Minibinder design against a DUF2459 domain-containing protein

The surface covered by the binder lay on a DUF2459 domain-containing protein from unclassified Porticoccaceae. It combined a largely hydrophobic helical patch with loops bearing nonpolar and positively charged side chains. All structures and effects on binding described here came from computation, not measurement.

Target sequence: MTDTSIYFSNNGLHTHLLLPTAKVNDRVPSLQAYFPNSAWLQIGWGDYEYYGNPKQTKWMGLKALFSPTAAVMGILGVNAIPNDISRKRKLYEIHLDSMHWNAILDFVCEHLKLDASNQATEVRVKDNGEMFFEAHGTYTIFNTCNHWTARALNVAGLRMNPRRSFSPNYVEHWVKINDCKTVAR

Starting minibinder, 69 residues: SANLTPKERKIENKRQDYDDLLEFVDGEIQAALDAGKTAEALDNLAFYRAMKKITKKSYPRTIKALENA

Folding the sequences together gives this model.
Amino acid sequence: MTDTSIYFSNNGLHTHLLLPTAKVNDRVPSLQAYFPNSAWLQIGWGDYEYYGNPKQTKWMGLKALFSPTAAVMGILGVNAIPNDISRKRKLYEIHLDSMHWNAILDFVCEHLKLDASNQATEVRVKDNGEMFFEAHGTYTIFNTCNHWTARALNVAGLRMNPRRSFSPNYVEHWVKINDCKTVAR
Amino acid sequence: SANLTPKERKIENKRQDYDDLLEFVDGEIQAALDAGKTAEALDNLAFYRAMKKITKKSYPRTIKALENA
Repeated sequence: MTDTSIYFSNNGLHTHLLLPTAKVNDRVPSLQAYFPNSAWLQIGWGDYEYYGNPKQTKWMGLKALFSPTAAVMGILGVNAIPNDISRKRKLYEIHLDSMHWNAILDFVCEHLKLDASNQATEVRVKDNGEMFFEAHGTYTIFNTCNHWTARALNVAGLRMNPRRSFSPNYVEHWVKINDCKTVAR
Repeated sequence: SANLTPKERKIENKRQDYDDLLEFVDGEIQAALDAGKTAEALDNLAFYRAMKKITKKSYPRTIKALENA
């Protein structure tokens, strides 16, 4: 019955979801050791090298059509939702009922590879504390972090266009359209 | 349109994905030119040409049929 708030984030280079840490840890207990004190988890899916250089992403995605690369899930624990109104980040709050929350949580968790003991496998940690875990799926120019984020939101009940989601701004455009329908005015 | 088999539908979806990507990159070329970002526009053009070459080799009938219609 209780509504769950999540956030969509576009920092100009990457799209992410921000999910409540406690609810994610409840579903995937192995993450508790990594994010015991964070209020929110910033979650993205893609190729590890993509996070460092978005211009190289389209050429890496083209190369991946001939030499597929394994995906990773990047997770960063944050204590509060950033309220920076500068030009660097756009944030959109999305209210989900229990059905749509469970659907997006299932979608996200199904892309996280868990071993036979239900443990996530850490691959790397960035300097900013973002941790990368083994994920299901294959990164290509047709299946990027933006495509993944759009599919997740589509599963959550937003009207999105995942197949055409080649850029962060395209995903954001569709999120904006849903704001009039999913946010009380 | 409803006459496509599952295999034909998968092929048509792939053709559409490539067309959508080319349309997106074409828009990015134009946006870079409008902003005076010549190096970005040239990089996007090189990418466009690479993808178009792949599309022609993989789906040559689709491109020719569209060009002749």

Helix 1 of the binder faced the target's loops, around I141, F142, R163, R164 and F166. Helix 2 lay mainly against the target's helical residues K58, W59, L62 and F66. Each step was made on the best design so far and compared with it.

In step 1, D43→E/A50→L made for a much worse predicted binder. On helix 2, D43 had formed a salt bridge with target K58 and a hydrogen bond to target W59, whereas the longer E43 only grazed that tryptophan. L50 rested on target L62 instead of W59, and binder A46, F47 and M51 lost packing. New contacts elsewhere, including binder E40 pairing with target K58, apparently did not compensate. Either mutation could have unsettled the helix, and both were dropped.

In step 2, Y18→F/N44→Q was harmful to modelled binding. On helix 1, F18 kept the tyrosine's contact with target F142 and added target L65. On helix 2, Q44 preserved the hydrogen bond to target K58. These contacts did not explain the decline, and the pair was discarded.

Applied in step 3, N13→L strongly disfavored predicted binding. N13, on helix 1, had made a backbone hydrogen bond with target R163, and the variant could not be placed reliably on the target. A small polar side chain may have suited this spot better than leucine. The starting design stayed.

With D20→Y/R49→K in step 4, the complex was expected to form more readily. On helix 1, Y20 gave up the aspartate's salt bridge to target R164 but still packed against target R164 and F166, and it also reached target R163. That arginine gained a hydrogen bond from binder Q16. Position 49, on helix 2, had no lasting target contact before or after. An aromatic ring can lie against both arginine and phenylalanine, which offered a plausible explanation, although neither mutation was tested alone. Both were carried forward.

Step 5 assessed F24→M/A50→G, whose computed binding was far weaker than that of the best design so far. Binder F24 had rested on target F166 and S167, and binder A50 on target W59, but the variant had no dependable bound arrangement. Losing the aromatic ring or putting flexible glycine into a helix could each have been responsible. Neither was kept.

In step 6, A46→Y/I54→W greatly hindered predicted binding. On helix 2, A46 had only brushed target W59, while I54 had nestled against target L62, L65 and F66. No convincing complex emerged, perhaps because one or both large rings lacked room, and the mutations were set aside.

In step 7, Y18→H made for a much poorer binder in the model. Histidine still touched target F142, but binder Y20 lost its packing on target R163. The smaller, more polar ring may have been a weaker partner for phenylalanine, though the contacts changed little for so large a drop. Y18 was retained.

In step 8, L21→M was essentially inconsequential for predicted binding. On helix 1, methionine covered target I141, F142 and F166 just as leucine had, suggesting that this hydrophobic patch accepted either similarly sized side chain. With no clear gain, L21 stayed.

Introduced in step 9, N13→K/F24→R heavily disfavored modelled binding. Binder N13 had contacted target R163, and binder F24 had lain against target F166 and S167. The variant's placement was uncertain. Both mutations brought positive charge toward an arginine-bearing loop, and one also removed an aromatic ring, so repulsion and lost packing were both plausible. The pair was rejected.

After Q16→L/A50→E in step 10, the complex was predicted to form far less readily. Leucine's side chain could not replace the hydrogen bond from binder Q16 to target R163, and glutamate put a charge where binder A50 had met target W59. There was no trustworthy bound structure, and the two effects could not be separated. Neither mutation was adopted.

Step 11 examined E23→K, and its expected binding was much weaker than that of the best design so far. On helix 1, E23 had formed a salt bridge with target R164. K23 found no steady partner, and binder Y20 slipped off target R163. Reversing the charge probably turned attraction into repulsion, and E23 was kept.

In step 12, K14→V helped predicted binding. On helix 1, K14 had made only glancing contact with target F142 and R163, and V14 made no persistent contact at all. New packing therefore did not explain the gain, though removing a positive charge near the target's arginine might have. V14 was carried forward.

In step 13, L22→F left predicted binding about unchanged. Neither side chain at this helix 1 position engaged the target consistently. Binder L21, M51 and T55 gained contact with target F66, while binder I54 lost target L65, a rearrangement with no evident net benefit. L22 remained.

In step 14, A46→S/A50→V was of little consequence for computed binding. Both helix 2 positions packed against target W59 before and after, suggesting that these modest side chains still fitted beside its ring. Binder M51 picked up target F66, and binder I54 lost target L65. The pair was not retained.

Applied alone in step 15, A50→V was roughly binding-neutral in the model. Valine kept the contact with target W59 and added target L62. Binder D43 gained packing on target W59, while binder I54 again lost target L65. There seemed to be room for valine but no advantage to it, so A50 stayed.

The best design overall came from step 12 and carried K14→V/D20→Y/R49→K. It was predicted to bind better than the starting design, with a confidently modelled interface.

Final sequence: SANLTPKERKIENVRQDYDYLLEFVDGEIQAALDAGKTAEALDNLAFYKAMKKITKKSYPRTIKALENA

Step 1:

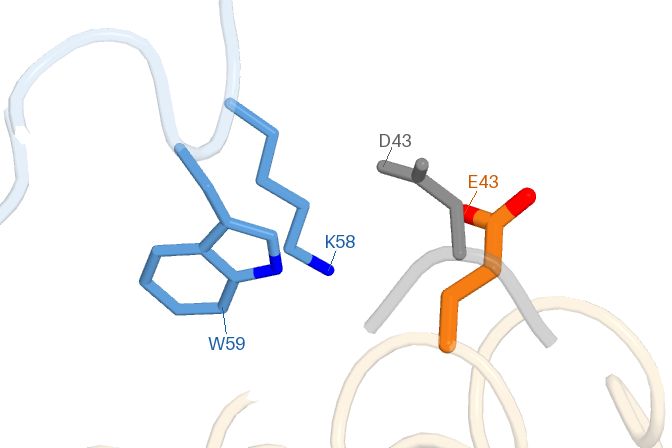
D43→E is shown with target K58 and W59, with the old side chain gray, the new one orange and target residues blue. Each close-up shows one of several predicted models, with close polar atoms joined by dashes; some don't hold up in repeat predictions, and the text doesn't count them.

Step 2:

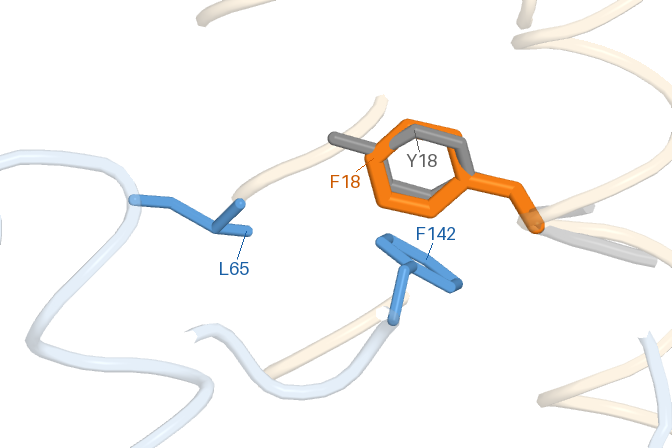
Y18→F is shown with target L65 and F142.

Step 3:

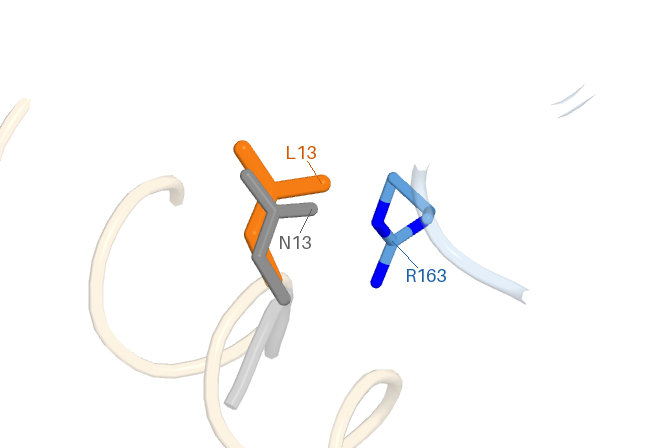
N13→L is shown beside target R163.

Step 4:

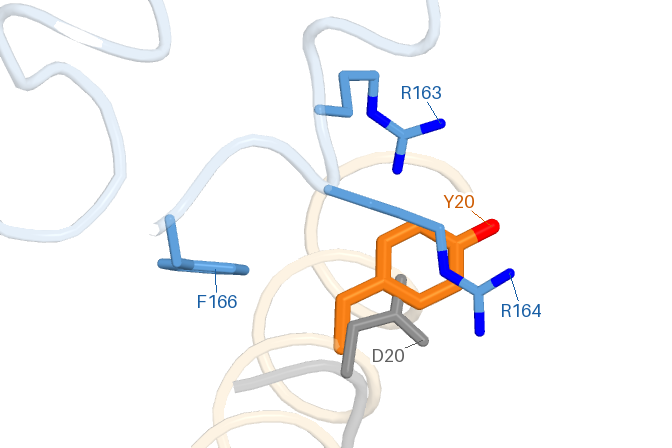
D20→Y is shown with target R163, R164 and F166.

Step 5:

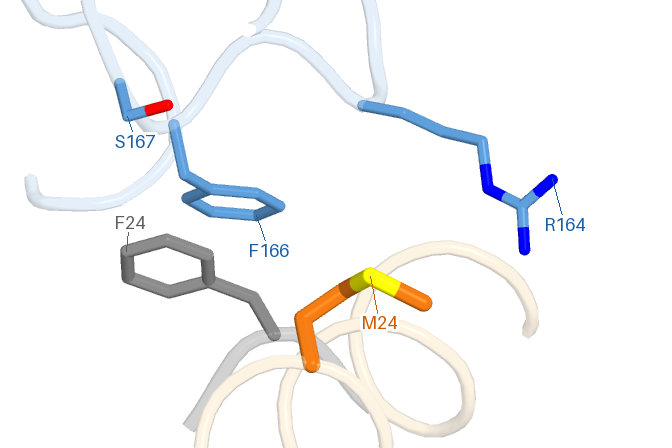
F24→M is overlaid on the earlier design's pose, near target R164, F166 and S167.

Step 6:

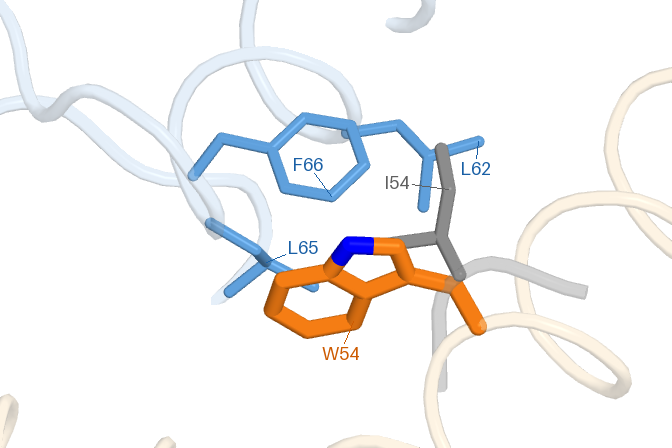
I54→W is overlaid on the earlier design's pose, near target L62, L65 and F66.

Step 7:

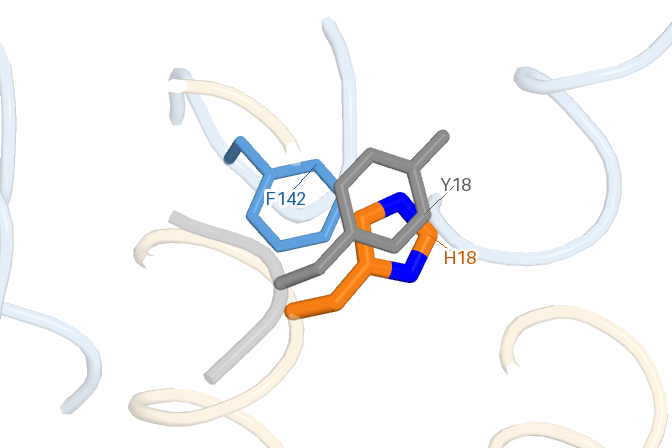
Y18→H is shown beside target F142.

Step 8:

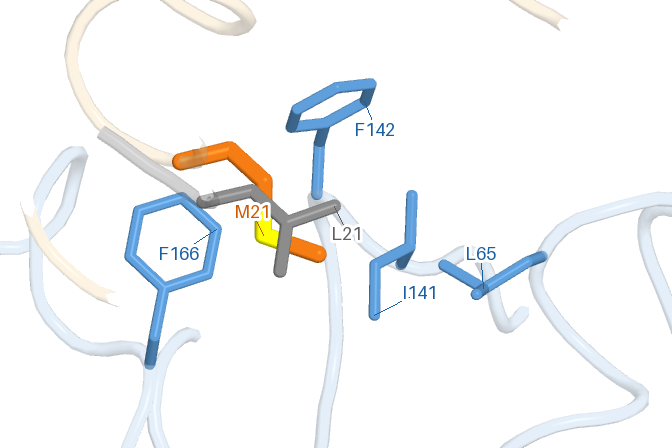
L21→M is shown with target L65, I141, F142 and F166.

Step 9:

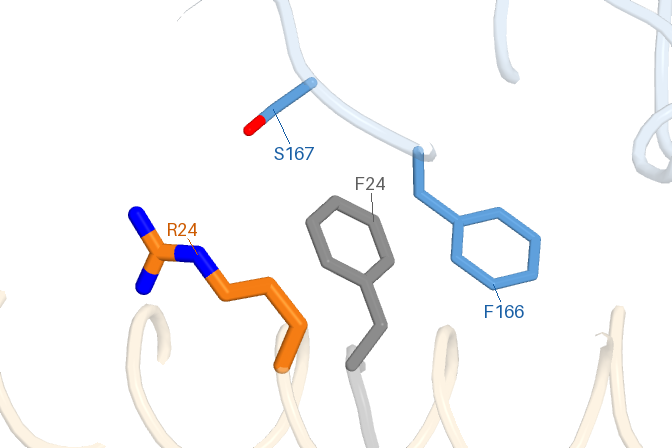
F24→R is overlaid on the earlier design's pose, near target F166 and S167.

Step 10:

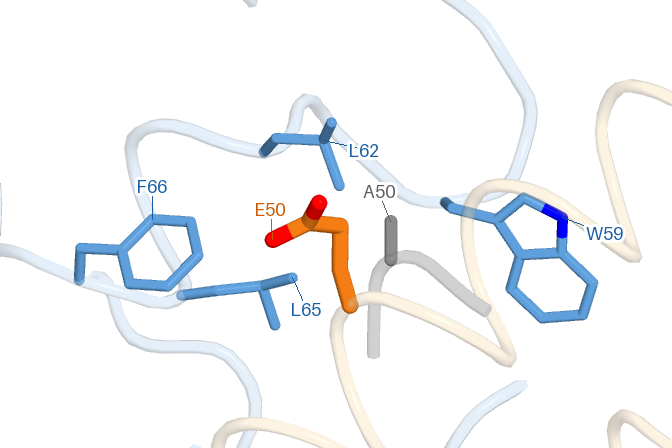
A50→E is shown with target W59, L62, L65 and F66.

Step 11:

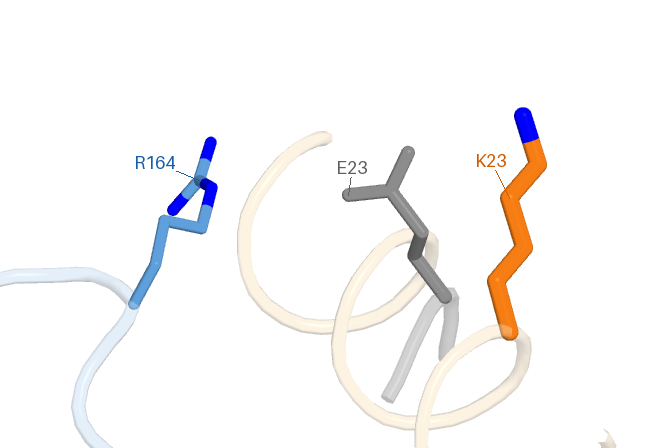
E23→K is shown beside target R164.

Step 12:

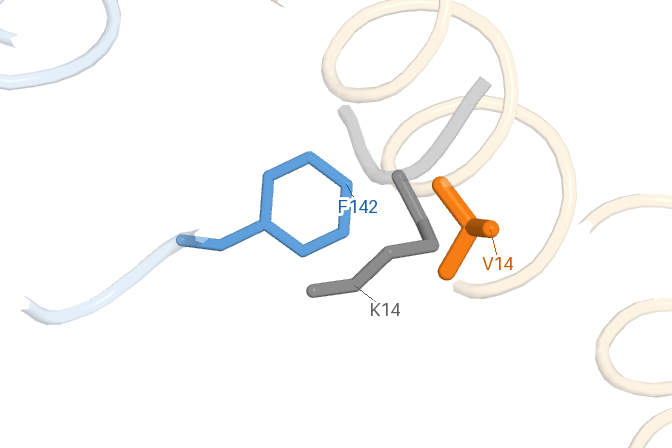
K14→V is shown with target F142.

Step 13:

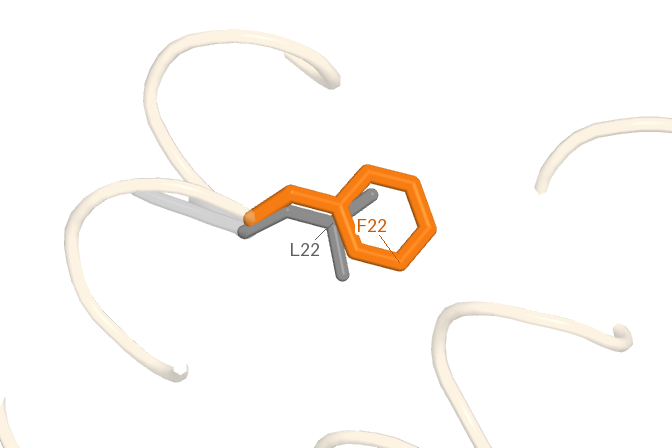
L22→F is shown with no target residue close enough to draw.

Step 14:

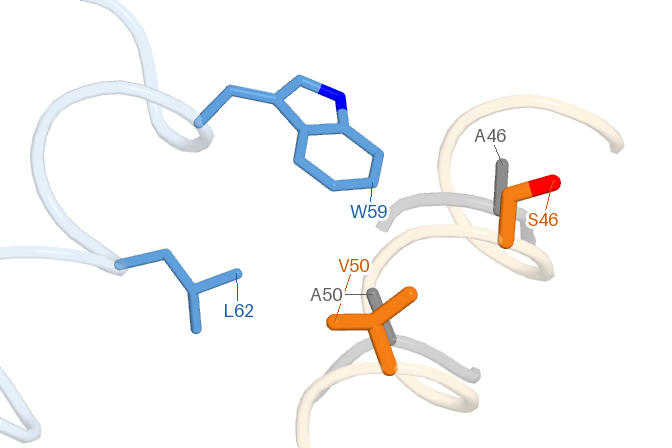
A46→S/A50→V is shown with target W59 and L62.

Step 15:

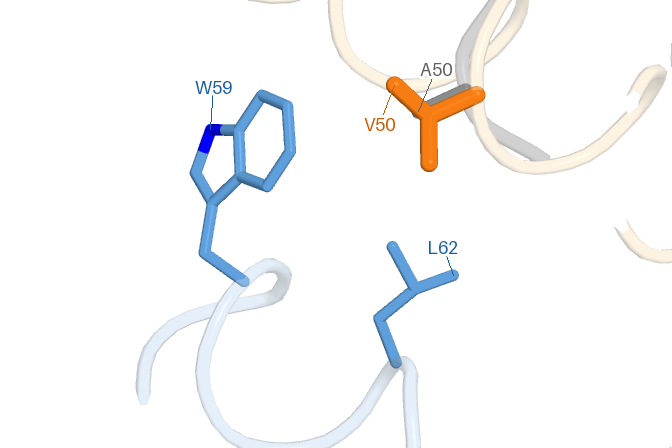
A50→V is shown with target W59 and L62.



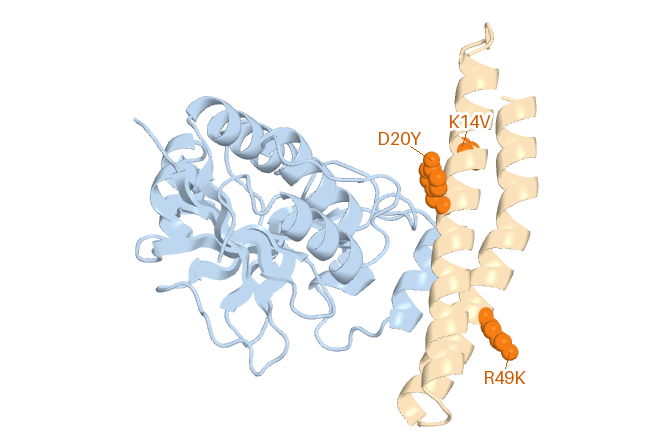
The final complex has the target in pale blue, the binder in pale orange and side chains that differ from the start as orange spheres.

On binder helix 1, the predictions favored aromatic or hydrophobic side chains at Y18, Y20, L21 and F24 against the target's loops, with methionine tolerated at 21. Polar N13 and Q16 and acidic D17 and E23 complemented target R163 and R164. On helix 2, the favored design used D43 and N44 as polar partners for target K58, small residues at 46 and 50 beside target W59, and nonpolar F47, M51 and I54 around target L62. The predictions argued against positive charge near the target's arginines, leucine at binder position 13 and histidine at 18. Less certainly, because the mutations came in pairs, they also disfavored losing the ring at 24, large rings at 46 and 54, and glycine, leucine or glutamate at 50.